Target, a helix-turn-helix transcriptional regulator from Clostridium cochlearium: MLSQEKMKFLRILHGISQKELAKEIGCTRNHISMVENRNNVCTEDFYNKYIKAIYKISSAKNEVIEDKVAEVQTELKNIKNK

Starting antibody Fv, with heavy and light variable domains: VH: EVQLVESGGGLIQPGGSLRLSCAASGLYIRYNRMSWVRQAPGKGLEWVSVIIKGRPPNYADSVKGRFTISRDNSKNTLYLQMNSLRAEDTAVYYCARYTFSDSSWGQGTLVTVSS VL: DIQMTQSPSSLSASVGDRVTITCQASQDRASFFNWYQQKPGKAPKLLIYDTDNLKTGVPSRFSGSGSGTDFTFTISSLQPEDIATYYCQQLSPDRVTFGQGTRLEIK

The two are predicted to dock like this:
Amino acid sequence: MLSQEKMKFLRILHGISQKELAKEIGCTRNHISMVENRNNVCTEDFYNKYIKAIYKISSAKNEVIEDKVAEVQTELKNIKNK
Amino acid sequence: EVQLVESGGGLIQPGGSLRLSCAASGLYIRYNRMSWVRQAPGKGLEWVSVIIKGRPPNYADSVKGRFTISRDNSKNTLYLQMNSLRAEDTAVYYCARYTFSDSSWGQGTLVTVSS
Amino acid sequence: DIQMTQSPSSLSASVGDRVTITCQASQDRASFFNWYQQKPGKAPKLLIYDTDNLKTGVPSRFSGSGSGTDFTFTISSLQPEDIATYYCQQLSPDRVTFGQGTRLEIK
Repeated sequence: MLSQEKMKFLRILHGISQKELAKEIGCTRNHISMVENRNNVCTEDFYNKYIKAIYKISSAKNEVIEDKVAEVQTELKNIKNK
Repeated sequence: EVQLVESGGGLIQPGGSLRLSCAASGLYIRYNRMSWVRQAPGKGLEWVSVIIKGRPPNYADSVKGRFTISRDNSKNTLYLQMNSLRAEDTAVYYCARYTFSDSSWGQGTLVTVSS
Repeated sequence: DIQMTQSPSSLSASVGDRVTITCQASQDRASFFNWYQQKPGKAPKLLIYDTDNLKTGVPSRFSGSGSGTDFTFTISSLQPEDIATYYCQQLSPDRVTFGQGTRLEIK
């Protein structure tokens, strides 16, 4: 397992905010901050959720172009129906 | 896969300016920690600058105040503006992206600063 | 400011030899410590990430170890294609530091 400091570095390295990560995990941004700064313990369950969320968010960000194309296609379809 | 292609290198006199570009494909510059690294002929690797979302860019002391890293997310392109160039800035400049388990590098662009 | 002292600066060895390169950081910081290979005219290639993890596709003769400020890179049985310059790297959120490199040649 990565140390809590290395977990923070991993998040920053992948360009992910505490807010984004908290939303994906289903916890508060403050809880992320407390764990990253060693102001709260990091359970093995939370660690696994943390790491999984980092890679899920990073993967989804690299697929943003496909999502943007879908949004534009939906907007064009709505315009035609007016 | 990931490709990084640097351009904008060339021959310039001391005191001059150049702007380097790094066009990226297979990743989004917006979401990635991007760096410039240089290597003088026959010498080792020297980190130059880093940009990451939500943090101020950072620079090696040797270039601070003269170089500016930036990006254009709509063009998926990283830039290095180099001002007040000196002979010791002569190097191949690489664009690089680091993750936990991987790194991606361009082939580099040569900057020669000579009178 | 973190300094990375890499040893040796150059090394000559025979095919089949065990090769060891060391790297010492001036400060113990929470960071990822990596090893790179660079062949002439090419960009650096990541071999080892976070001390001892072998990157996918890298031959198993390469390995890393270490902790704190002291890190070691090993080639268990040198091959002709391993001629290169090797760099240690300390990767942190706000900066990157490379060792000065070790040029490896075949006798």

The site was largely helical. The target's F9, L10, I12 and L13, together with L2, offered a nonpolar surface, flanked by E5, K6 and H14, while K61 and N62 formed a polar patch from later in the chain. In the starting design, light-chain loops covered the region from E5 to L13, and heavy-chain loops reached L2, L10, I12 to H14, K61 and N62.

All structures and binding outcomes described here were computed, and none was measured. Each variant was built on the incumbent, the best design up to that point, and compared with it. Residues are numbered sequentially along each chain, without an antibody numbering scheme.

## Variant 1

Light-chain F32→L, in CDR-L1, ranked worse than the starting design. The phenylalanine had lain against the target's K6, F9, L10 and L13, whereas the leucine variant could not be placed on the target with confidence. Leucine is also hydrophobic, but it lacks the broad, flat ring that probably let one residue span this stretch of helix. F32 was retained.

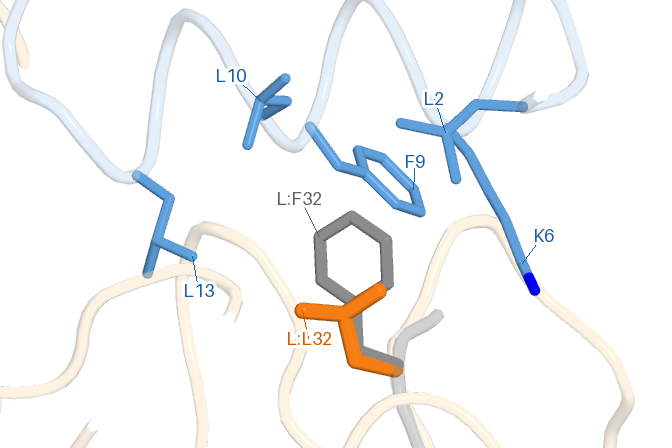
Light-chain F32→L, with the variant laid onto the earlier pose, showing the old side chain in gray, the new one in orange and target L2, K6, F9, L10 and L13 in blue. These views use one predicted model apiece and draw its polar contacts as dashes; the text follows the consensus of the predictions, so the two can differ.

## Variant 2

Light-chain A30→L left the ranking about the same. Alanine at this CDR-L1 position touched the target's E5 and F9, and the longer leucine also reached K6. Extra nonpolar bulk may have been worth little beside these charged side chains, and it was not carried forward.

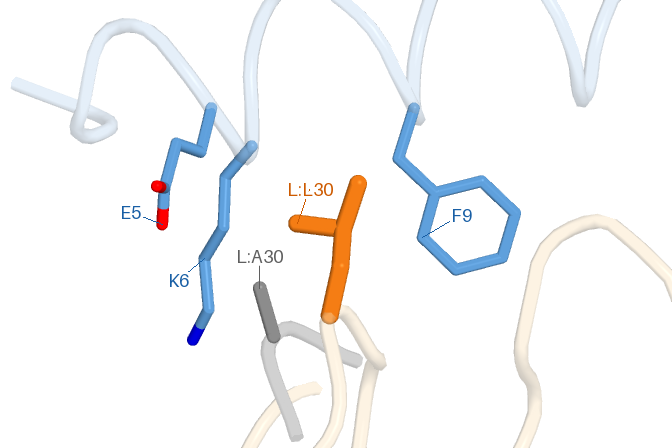
Light-chain A30→L near target E5, K6 and F9, with the old binder laid onto the new pose.

## Variant 3

Heavy-chain N32→T/Y98→D, combined with light-chain S31→D, performed on a par with the incumbent in silico. Heavy-chain N32 and Y98 had only grazed the target's N62 and L13, respectively, and neither replacement held a steady contact. Light-chain D31 brushed K6 and F9 as serine had, forming no salt bridge with the lysine. Heavy-chain F100 also lost contact with target L2. The replaced side chains appeared peripheral in this design, and the incumbent stood.

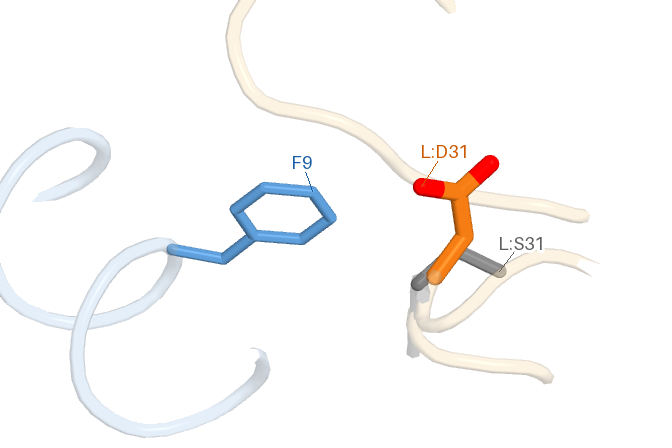
Light-chain S31→D beside target F9, with the old binder laid onto the new pose.

## Variant 4

Heavy-chain Y98→F, in CDR-H3, was an equivalent predicted binder. Both rings made only glancing contact with the target's L13, suggesting that the tyrosine hydroxyl contributed little. Heavy-chain I52 slipped away from L13 without evident cost. The replacement was not adopted.

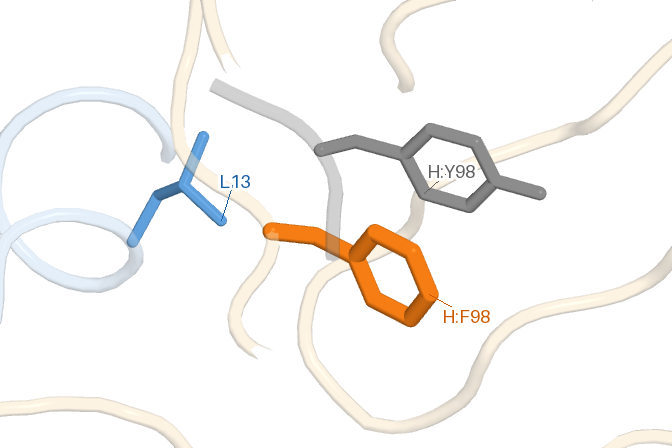
Heavy-chain Y98→F next to target L13.

## Variant 5

Heavy-chain R33→Y outperformed the incumbent in silico by a wide margin. Arginine at this CDR-H1 position had rested on the target's L13, while tyrosine contacted both L13 and F9. The likely explanation was a better chemical match: a flexible, charged side chain that is costly to bury gave way to a rigid aromatic ring suited to leucine and phenylalanine neighbours. This variant became the incumbent.

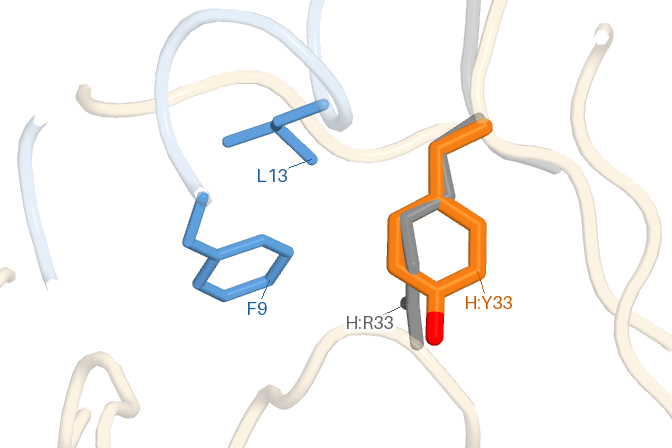
Heavy-chain R33→Y with target F9 and L13.

## Variant 6

Light-chain P93→V, in CDR-L3, ranked level with the new incumbent. Proline contacted the target's F9, and valine touched I12 as well. Either compact nonpolar side chain seemed adequate here, and the added contact brought no predicted benefit. Proline stayed.

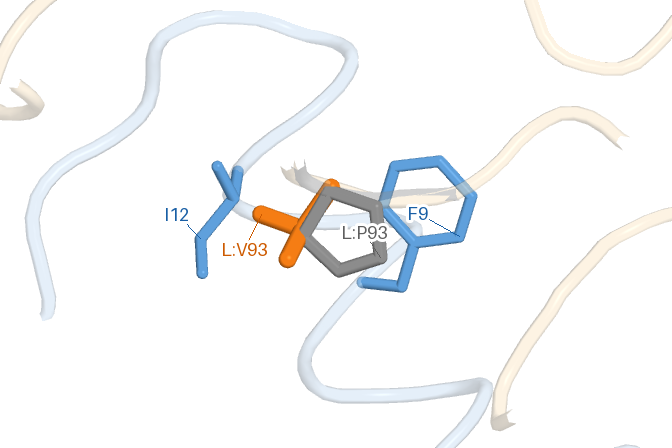
Light-chain P93→V near target F9 and I12, with the old binder laid onto the new pose.

## Variant 7

Heavy-chain Y33→V together with light-chain P93→R gave a much poorer predicted binder. The valine kept contact with the target's L13 but no longer reached F9. The arginine still lay against F9, but brought its positive charge close to target K8. Elsewhere, heavy-chain Y31 gained a main-chain hydrogen bond with G15, and heavy-chain F100 lost L2. Reduced aromatic packing and charge repulsion were both plausible causes, and their shares could not be separated. Neither replacement was kept.

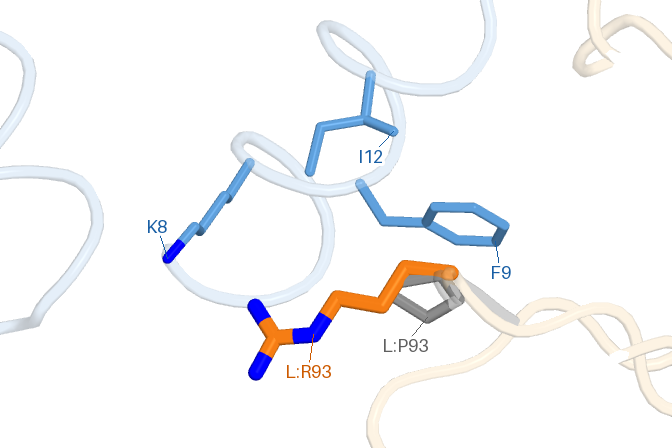
Light-chain P93→R with target K8, F9 and I12.

## Variant 8

Heavy-chain Y28→R with light-chain R29→K ranked better than the incumbent. In CDR-H1, the tyrosine had leaned on the target's N62; the arginine lay along K61 and made a backbone hydrogen bond with N62. In CDR-L1, R29 had had no stable partner, whereas K29 settled against the acidic target residue E5. Heavy-chain Y31 also formed a main-chain hydrogen bond with G15.

Long, flexible polar side chains may have suited both edges of the site, although the predicted gain could not be assigned to either one. Both were carried forward.

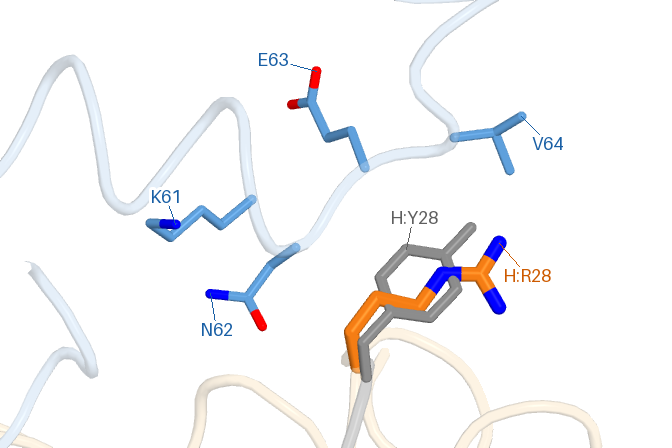
Heavy-chain Y28→R beside target K61, N62, E63 and V64.

## Variant 9

Heavy-chain F100→Y/S101→P plus light-chain A30→S produced a better predicted binder. In CDR-H3, Y100 preserved the phenylalanine's packing on the target's L2 and L10 and added a backbone hydrogen bond with Y55. Position 101 made no lasting target contact as serine or proline, though proline could have stiffened the loop. Light-chain S30 only skimmed E5 and F9, where alanine had packed against E5, and heavy-chain I52 lost contact with I12.

The new hydrogen bond offered a possible explanation, but no variant tested these replacements separately. All three entered the incumbent.

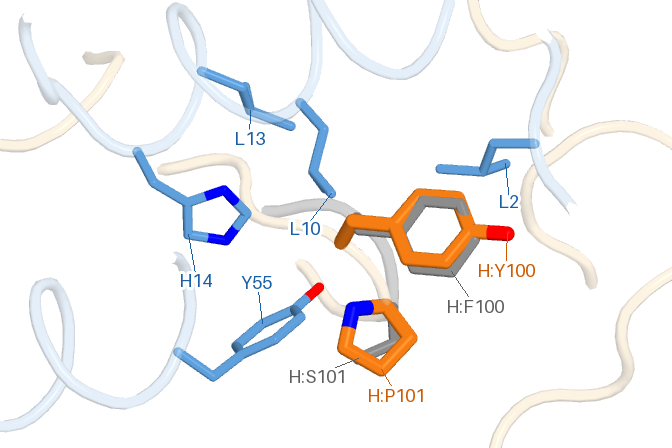
Heavy-chain F100→Y/S101→P with target L2, L10, L13, H14 and Y55.

## Variant 10

Light-chain D52→S made no appreciable difference to the ranking. Neither residue at this CDR-L2 position engaged the target consistently, so the lost negative charge probably had no partner to begin with. The incumbent was unchanged.

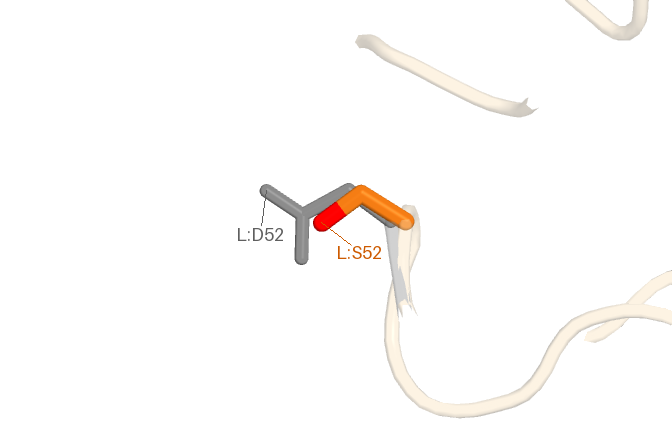
Light-chain D52→S, with no target residue close enough to be drawn.

## Variant 11

With light-chain D94→N, the design matched the incumbent in silico. This CDR-L3 position stayed clear of steady target contact as either the acid or the similarly shaped amide, unlike its neighbour P93. Aspartate was retained.

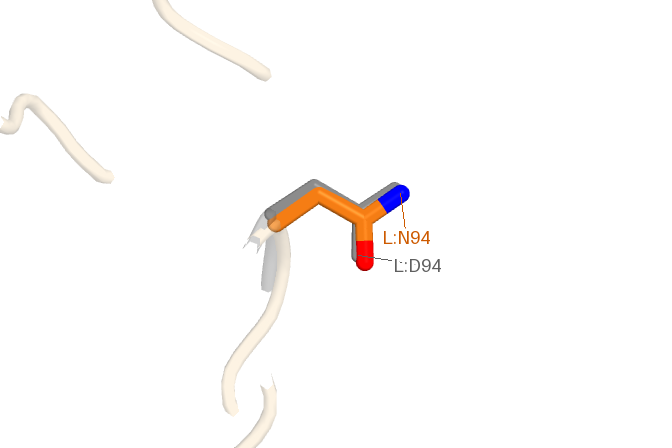
Light-chain D94→N, with no target residue near enough to appear.

## Variant 12

Heavy-chain T99→A, paired with light-chain D94→N, also ranked about the same. Threonine in CDR-H3 had packed against the target's H14, while the smaller alanine only brushed L13 and H14. Light-chain N94 again found no partner. Meanwhile, heavy-chain I52 regained I12 and L13, and heavy-chain Y100 made a backbone hydrogen bond with H14, which may have offset the lost packing. Since D94→N alone had been neutral, the threonine appeared dispensable. Neither replacement was taken up.

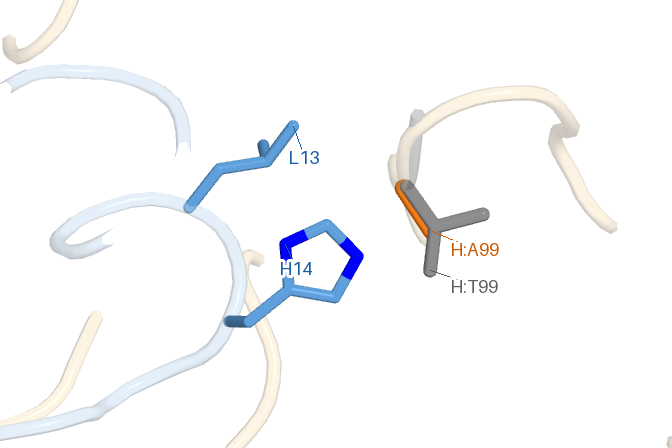
Heavy-chain T99→A near target L13 and H14.

## Variant 13

Heavy-chain R97→P underperformed severely in silico. The arginine, at the base of CDR-H3, had made only marginal contact with the target's N62, and proline made no steady contact. Heavy-chain T99 lost H14, while other heavy-chain residues gained contacts: Y33 a main-chain hydrogen bond with L13, I52 packing with I12, and K53 packing with G15.

These contacts did not account for so large a drop. Proline restricts the backbone and lacks an amide hydrogen, so it may have distorted the loop or removed support that arginine had provided. R97 remained.

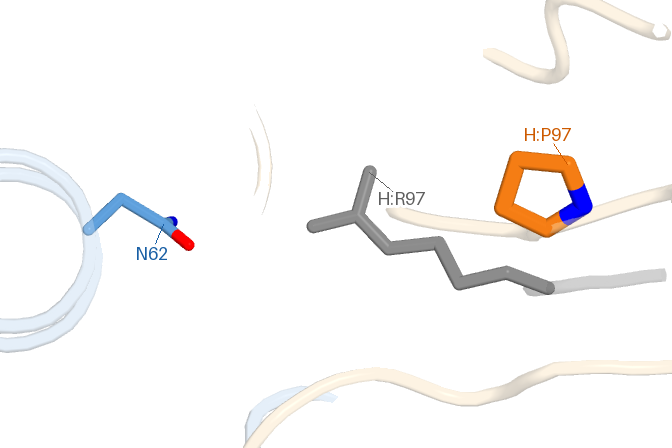
Heavy-chain R97→P with target N62.

## Variant 14

Light-chain K29→R/D50→N was a poorer predicted binder than the incumbent. Returning to arginine at position 29 gave up the contact with the target's E5. In CDR-L2, the salt bridge from D50 to target K6 became a hydrogen bond from neutral asparagine. Light-chain L91 gained contact with L13, evidently without making up the difference. Weaker electrostatic pairing with E5 and K6 was a reasonable explanation, though either replacement could have dominated. Both were discarded.

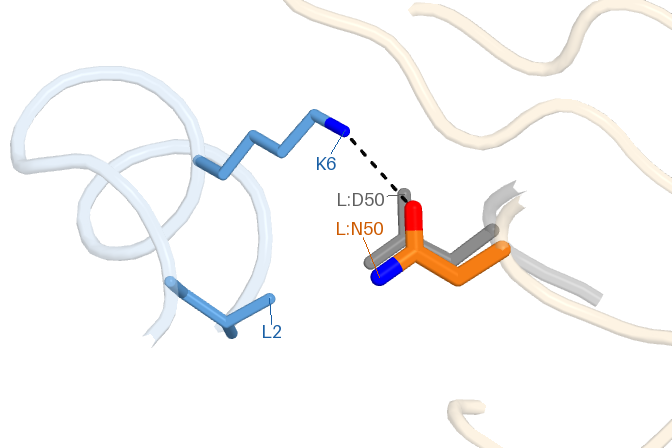
Light-chain D50→N near target L2 and K6.

## Variant 15

Light-chain F32→I ranked worse. In the incumbent, the phenylalanine covered the target's K6, F9 and L13, but isoleucine reached only F9. Together with the earlier leucine result, this suggested that hydrophobicity alone was insufficient and that the position needed the reach and flat face of a ring. F32 was kept.

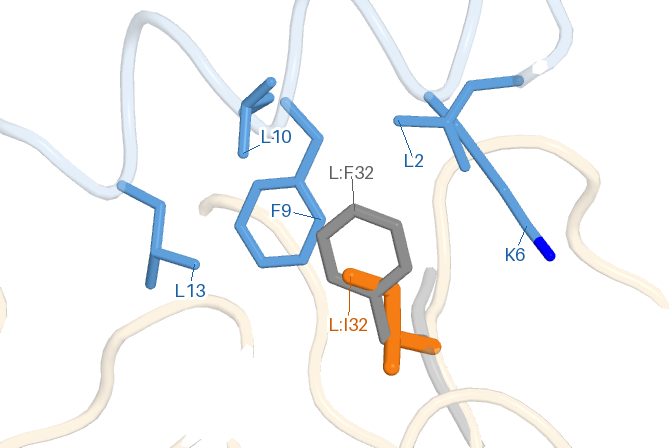
Light-chain F32→I with target L2, K6, F9, L10 and L13.

## Final design and target preferences

The best design overall was variant 9, which carried heavy-chain Y28→R/R33→Y/F100→Y/S101→P and light-chain R29→K/A30→S. It ranked far better than the starting design, and its interface was modelled with confidence.

Final sequence: VH: EVQLVESGGGLIQPGGSLRLSCAASGLRIRYNYMSWVRQAPGKGLEWVSVIIKGRPPNYADSVKGRFTISRDNSKNTLYLQMNSLRAEDTAVYYCARYTYPDSSWGQGTLVTVSS VL: DIQMTQSPSSLSASVGDRVTITCQASQDKSSFFNWYQQKPGKAPKLLIYDTDNLKTGVPSRFSGSGSGTDFTFTISSLQPEDIATYYCQQLSPDRVTFGQGTRLEIK

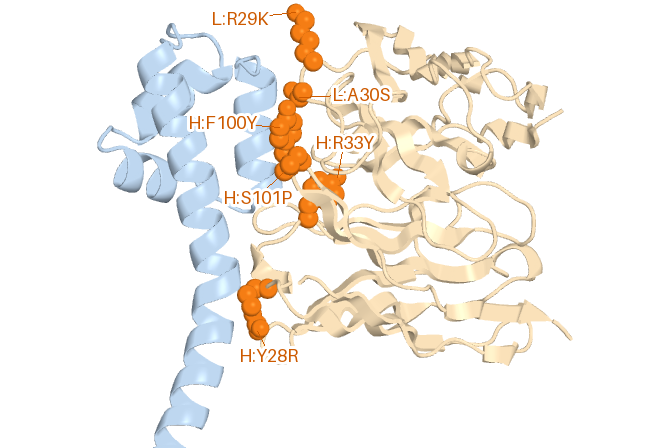
The whole final complex, with the target in pale blue, the binder in pale orange and side chains that differ from the start as orange spheres.

The predictions favored aromatic coverage of the target's nonpolar surface. The clearest evidence came from single replacements at heavy-chain position 33, where tyrosine lay on F9 and L13, and light-chain position 32, where phenylalanine spanned K6, F9 and L13. Heavy-chain Y100 extended this coverage to L2 and L10 and hydrogen-bonded with Y55. Light-chain L91 and P93 also contacted F9, with valine an acceptable alternative at 93.

Around that core, the favored designs placed polar partners: light-chain D50 opposite target K6, light-chain K29 against E5, and heavy-chain R28 and N32 hydrogen-bonded to N62, with heavy-chain Y31 resting on K61. Support for these choices was less direct, coming from combined replacements or modelled contacts alone. The replacements tried at light-chain 52 and 94 and heavy-chain 98 and 99 mattered little.

The predictions disfavored leucine or isoleucine at light-chain 32, arginine at heavy-chain 33 and proline at heavy-chain 97. Less certainly, they argued against a small side chain at heavy-chain 33, a positive charge near target K8, and loss of the acid facing K6.